The target was the enamine deaminase RidA (YjgF/YER057c/UK114 family) from Actinomycetes.

Target sequence: MYLAGQCPVAADGSVAEGVLPQVDQVVANTAAALEFAGAEPADVVRTVVYVVTADRAVLSEVWDRLTGSEIGEAFTSASTLVGVAQLGFEGQLVELDVTAALD

Starting antibody Fv, numbered sequentially along each chain: VH: EVQLVESGGGLVQPGGSLRLSCAASGFTLSSYRMHWVRQAPGKGLEWVGAIYPLVDDTNYADSVKGRFTISADTSKNTAYLQMNSLRAEDTAVYYCARSDPLLRGPALDYWGQGTLVTVSS VL: DIQMTQSPSSLSASVGDRVTITCRASQVIRNSFAWYQQKPGKAPKLLIYAVDNLESGVPSRFSGSGSGTDFTLTISSLQPEDFATYYCQQKRLSLWTFGQGTKVEIK

In silico complex, binder last:
């Protein structure tokens, strides 16, 4: 099962300023999407983390925030962490692709 | 200082309705999961349900699904439990509690002191 | 639904005793497992989260362990303030479940 790319958009349509607040929103959105699909973070077999940055220190901060979160077990799977020039939506600094294995 | 204060408990007849409130202070309610947990007199703890306002996600125990609704008003930093079609077995002390979704293996780190609901004819 | 079974239902112990309480889940649990203490007339208090992490302010005589379906709370040297009821709790698929409780009484 593949989840659509998880963007940092809140239920009210807003996007927080700054990369770490956006990571927290992506965590919340991903947890809800996994729940809807009947999956746990431990069922995740692949992640791709996209961050709008040229700075490896920012990549490390994002990774630490994700792995410490309630979905952190998803990142014990095959994972890619990459800096990119832009993401598709104005103000967007982070996006998460998730693939989960369901029984 | 993190505080949770429940209110709205009381005596209600079977089939009746009651709304409980959980006023939060010391943290932004929309950033946490807010839970209701009940304890019947002399019995153990029973999870009732939760809301995560950031993503507008609610979950309920099977025993209350369809009868209870959890909501939040982020402008008042308050969560609510609307209880309909009440039964005698719903008699309990109702606690609100929170969990931090930014922690791996989250648990209920802060609890209110509870409000008593008595369902009796 | 996951069922949580605590053992024993109650126990009597003396100050200074080592106490162990077990909790068995009907299915495998990962990191979402916690222990709570409740004294009469009071709200529950978090002791241990994520299986083995002590909550801030909890004395080091408390410890948690376990994996899979079997989990243990240990009090290495029971103190007078530890006489209470203890609950295990798990979360899976956004459903939260408590065990039935274990009452620790003075002998």

All structures and effects on binding were computed from predictions of the interface, and none was measured.

In round 1, heavy Y52H gave a binder predicted to be far looser than the starting design, which served as the first lead. The tyrosine, in CDR-H2, had rested against A28 on a target helix, and the variant could not be placed reliably. The smaller, more polar histidine may have covered this methyl group less well.

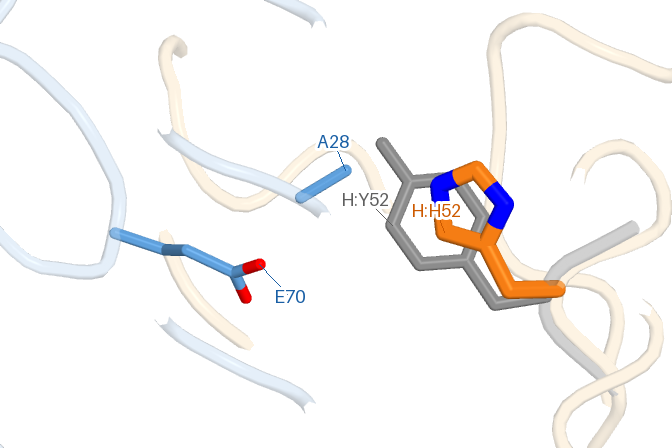
Heavy Y52H overlaid on the earlier pose near target A28 and E70, with the old side chain gray, the new one orange and target residues blue. Only one of the repeated predictions is pictured each time, with dashes for its possible hydrogen bonds; some don't hold up in repeat predictions, and the text doesn't count them.

In round 2, heavy D56F produced much weaker predicted binding than the current lead. This CDR-H2 aspartate had only grazed A11 in a target loop, and the variant had no dependable pose. A bulky aromatic ring may have suited that edge poorly, although so slight a contact did not explain the size of the loss.

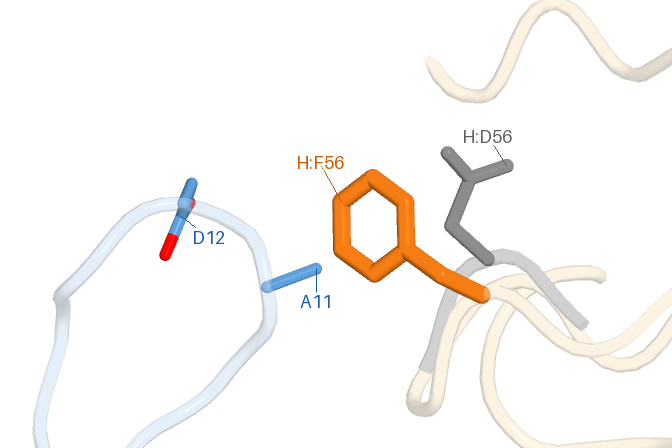
Heavy D56F overlaid on the earlier pose near target A11 and D12.

In round 3, the heavy R104Q + light R30H + light L93Y variant was expected to bind far more weakly. Heavy R104 in CDR-H3 had hydrogen-bonded to the backbone of target G68 and G72, light R30 in CDR-L1 had lain against target A42 and E73, and light L93 in CDR-L3 had covered target G38 to E40. No reliable complex emerged. Removing two positive charges facing an acidic target was a plausible cause, but the substitutions could not be separated.

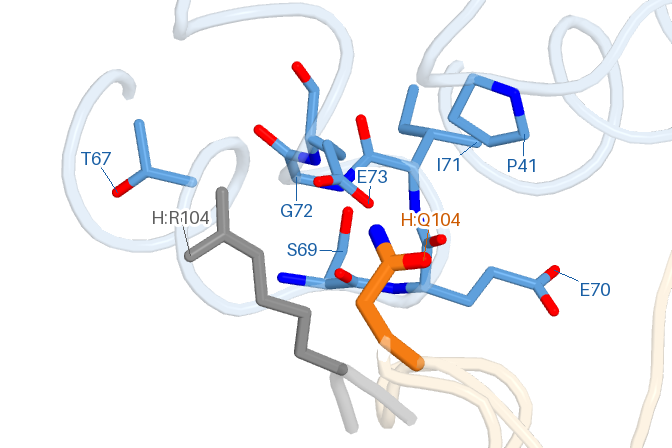
Heavy R104Q overlaid on the earlier pose near target T67, E70, G72 and E73.

In round 4, heavy L102Y improved predicted affinity. The CDR-H3 leucine had simply lain against target D24, whereas tyrosine hydrogen-bonded to it and also reached target R65 and S69. A larger ring with a hydroxyl group apparently suited this polar patch. Heavy L54 gained a backbone hydrogen bond to target Q25, while heavy R104 lost its hold on target G72. The variant became the current lead.

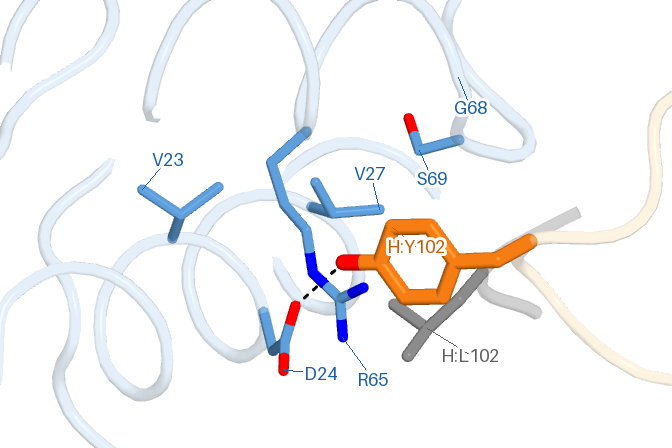
Heavy L102Y with target D24, R65 and S69.

In round 5, heavy L54T + D56R + L103R raised predicted affinity greatly. Heavy L54 had lain across target Q25 and A28; threonine hydrogen-bonded to Q25 and paired backbones with target A11. At heavy 56 and 103, neither old residue had made a steady contact. Heavy R56 now lay against target A11 and bonded to its backbone, and heavy R103 paired backbones with target E70. Heavy R104 gained bonds to target T67 and G68, although heavy Y102 lost the contacts added in round 4. The new hydrogen bonds and added positive charge probably suited the acidic target, but no single substitution could be credited. All three were carried into the current lead.

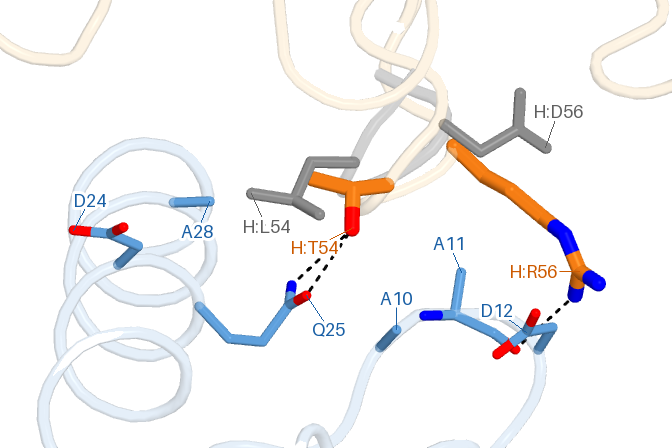
Heavy L54T and D56R with target A11, D12, Q25 and A28.

In round 6, heavy Y52E + heavy R104H + light R92H left the binder far looser in the prediction, with no trustworthy pose. Heavy Y52 had covered target A28, heavy R104 had bonded to the backbone of target T67, G68 and G72, and light R92 had only brushed target E40. Adding a carboxylate while removing two arginines may have worsened the charge match.

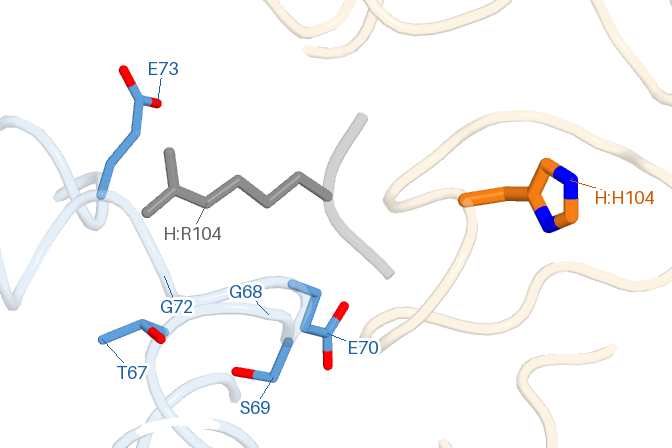
Heavy R104H overlaid on the earlier pose near target T67, G68 and G72.

In round 7, heavy Y52F + N59Q + P101F produced much weaker computed binding than the current lead. The substitutions removed a hydroxyl from the ring over target A28, lengthened the amide that bonded to target E35, and replaced the CDR-H3 proline that paired backbones with target E70. The variant's placement was uncertain, so the responsible change could not be identified.

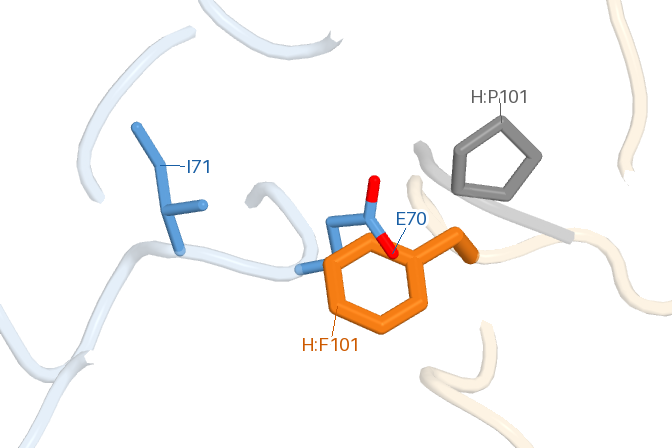
Heavy P101F overlaid on the earlier pose near target E70 and I71.

In round 8, the heavy Y52I + T54M + N59Y variant was predicted to bind far less well. Isoleucine hardly reached target A28, which the tyrosine had covered. Methionine lay against target Q25 and A28 without the threonine's hydrogen bonds, and the new tyrosine touched target E35 without the asparagine's bond. Heavy R56 also lost its bond to target A11. Trading polar contacts for packing seemed unfavorable, even though light S94 gained a backbone bond to target E35.

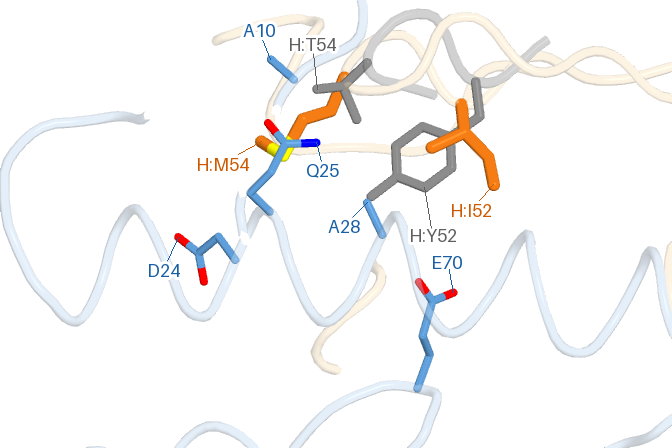
Heavy T54M and Y52I with target Q25, A28 and E70.

In round 9, heavy P53I + heavy Y102T + light N31H sharply reduced predicted affinity and gave no well-defined complex. Heavy P53 and light N31 had made only marginal contact with target A11 and E73, respectively, while heavy Y102 had rested on target D24. Threonine may have been too short to replace the ring, or loss of the proline may have loosened CDR-H2.

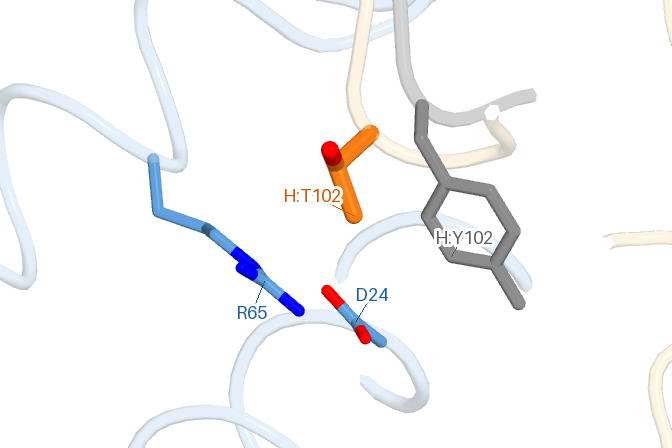
Heavy Y102T with target D24 and R65.

In round 10, heavy R56L + D57E + N59D lowered predicted affinity by a wide margin. Leucine still touched target A11 but lacked the arginine's hydrogen bond. Heavy 57 remained acidic beside target E35, and aspartate at heavy 59 turned a hydrogen bond with E35 into a second like-charge approach, which was probably repulsive. Heavy T54 lost both of its hydrogen bonds. New light-chain contacts with target D43 and E73 did not compensate.

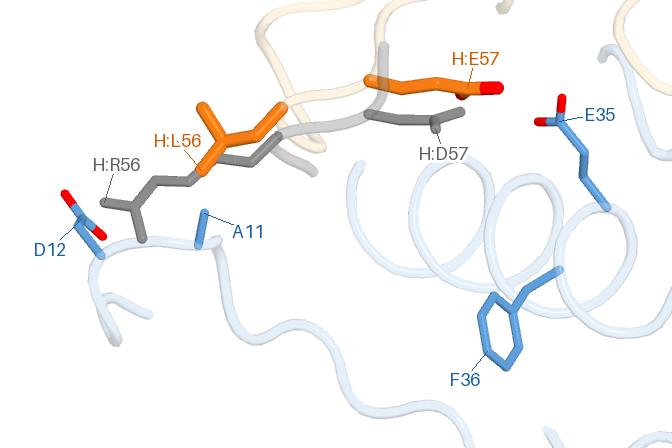
Heavy R56L and D57E with target A11, D12 and E35.

In round 11, heavy T54G + N59L + Y102V gave a binder modelled as much looser than the current lead, without a reliable pose. The old residues had bonded to target A11 and Q25, bonded to target E35, and rested on target D24, respectively. None of the new side chains could form a hydrogen bond, which may have mattered against these largely polar partners.

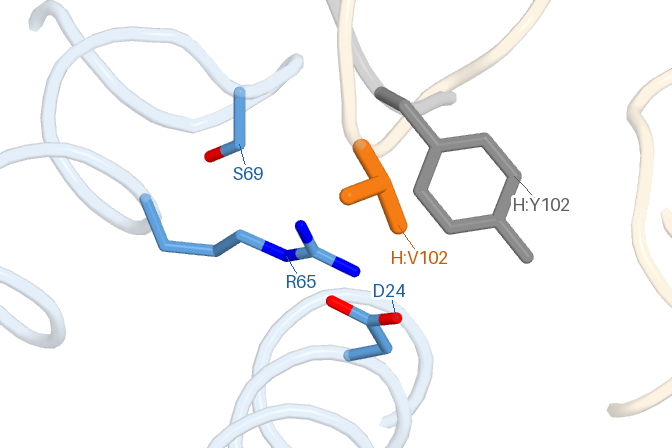
Heavy Y102V with target D24, R65 and S69.

In round 12, heavy R56I produced far weaker predicted binding. Arginine had lain against target A11 and bonded to its backbone, whereas isoleucine scarcely touched it. As in round 10, heavy T54 lost its bonds to target A11 and Q25, and heavy V55 left target N29. This single substitution suggested that the arginine helped seat the neighboring CDR-H2 residues.

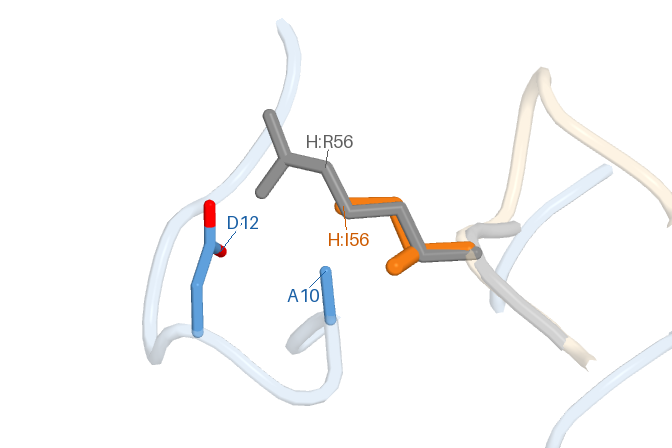
Heavy R56I near target A10 and D12, with the previous binder overlaid on the new pose.

In round 13, the heavy R103G variant was expected to bind much more weakly and could not be placed with confidence. The arginine had bonded to target E70 through its backbone, which glycine could in principle also do. The loss may therefore have reflected a more flexible CDR-H3 or the missing positive charge.

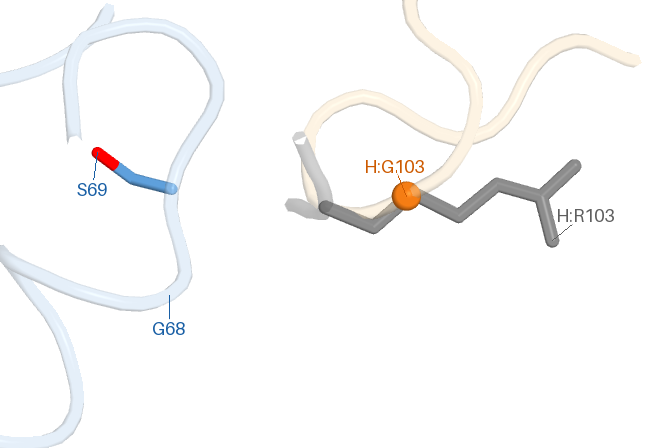
Heavy R103G with target G68 and S69.

In round 14, heavy R104P severely compromised predicted affinity. The arginine's bonds to the backbone of target T67, G68 and G72 gave way to no steady contact, and heavy R103 lost its bond to target E70. Proline has no hydrogen-bond donor and restricts the backbone, so it probably reshaped the loop. Heavy Y102 recovered its round 4 contacts, but these did not offset the loss.

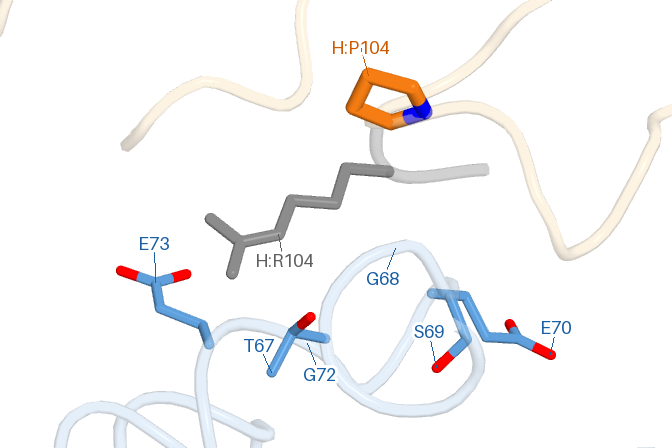
Heavy R104P with target T67, G68, E70 and G72.

In round 15, heavy P101F on its own lowered predicted affinity steeply and left the pose unresolved. The proline had fitted against target E70 and paired backbones with it. Phenylalanine may have been too bulky there, or less able to hold the loop's shape. This substitution alone could have accounted for the round 7 result.

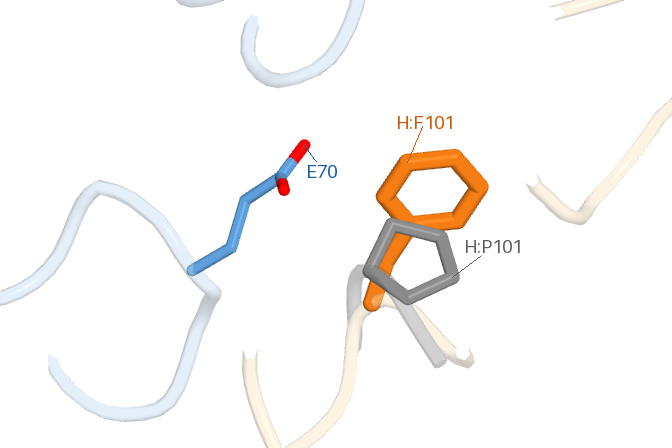
Heavy P101F overlaid on the earlier pose near target E70.

In round 16, heavy V55L made the binder far looser in the prediction, and no credible pose was obtained. The CDR-H2 valine had nestled against A28, N29 and A32 on the target helix. Because leucine is also hydrophobic, the result pointed to a close fit with little tolerance for extra length or different branching.

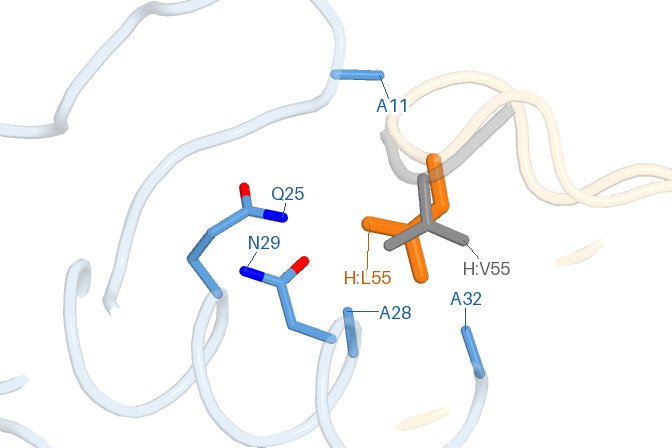
Heavy V55L overlaid on the earlier pose near target A28, N29 and A32.

In round 17, heavy T54L + R56D + P101K produced much weaker computed binding than the current lead. The first two substitutions restored starting residues and removed both hydrogen bonds to target A11. Lysine kept the proline's backbone bond to target E70 and added a salt bridge to target D24, while heavy Y52 gained a bond to target E70 and heavy R104 lost one to target G68. The losses apparently outweighed the gains, though the lysine's own effect remained unknown.

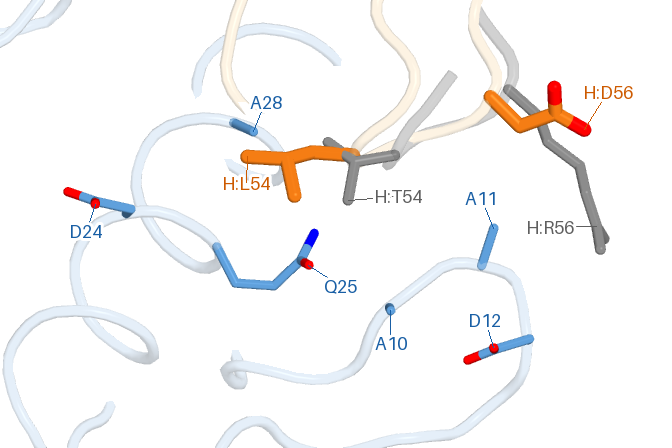
Heavy T54L and R56D with target A11, D12, Q25 and A28.

In round 18, the light R30A variant was predicted to bind far more weakly. The arginine had lain against target A42 and formed a salt bridge with target E73, whereas alanine only touched target E40. Heavy R104 took up a salt bridge to E73 but lost its bond to target G68, suggesting that the two arginines worked best with separate partners.

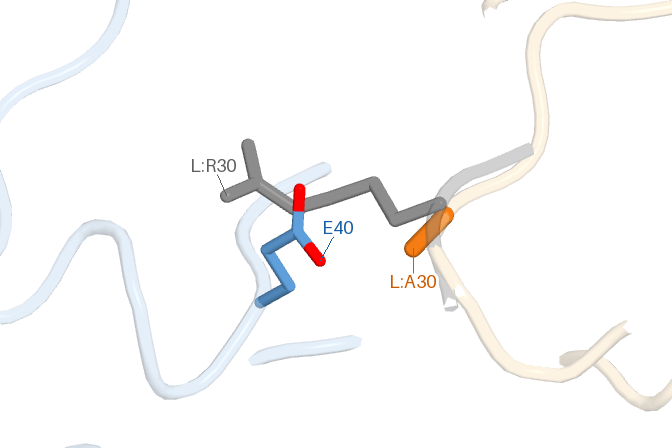
Light R30A near target E40, with the previous binder overlaid on the new pose.

The best design overall was the round 5 lead, carrying heavy L54T + D56R + L102Y + L103R. It had a confidently modelled interface and was predicted to bind far better than the starting design.

Final sequence: VH: EVQLVESGGGLVQPGGSLRLSCAASGFTLSSYRMHWVRQAPGKGLEWVGAIYPTVRDTNYADSVKGRFTISADTSKNTAYLQMNSLRAEDTAVYYCARSDPYRRGPALDYWGQGTLVTVSS VL: DIQMTQSPSSLSASVGDRVTITCRASQVIRNSFAWYQQKPGKAPKLLIYAVDNLESGVPSRFSGSGSGTDFTLTISSLQPEDFATYYCQQKRLSLWTFGQGTKVEIK

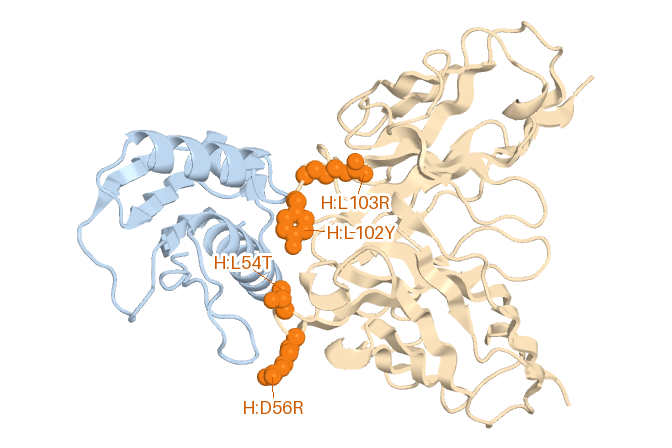
The final complex, with the target pale blue, the binder pale orange and side chains that differ from the start shown as orange spheres.

Overall, the predictions favored a binder that offered positive charge and hydrogen bonds to this target's acidic side chains and exposed backbone. Single substitutions supported arginine at heavy 56 against target A11, at heavy 103 and 104 along target T67 to G72, and at light 30 against target E73. They also favored tyrosine at heavy 52 and compact valine at heavy 55 over the helix around target A28, proline at heavy 101 beside target E70, and tyrosine at heavy 102 against target D24.

Small polar side chains at heavy 54 and 59, bonding to target Q25 and E35, appeared suitable but were changed only in combination, as was light L93 over target G38 to E40. The salt bridge from heavy R33 to target E70 and the bond from light S94 to target E35 went untested. The predictions disfavored hydrophobic residues at heavy 56, leucine at heavy 55, phenylalanine at heavy 101, glycine or proline in place of the CDR-H3 arginines and, less certainly, additional negative charge near target E35.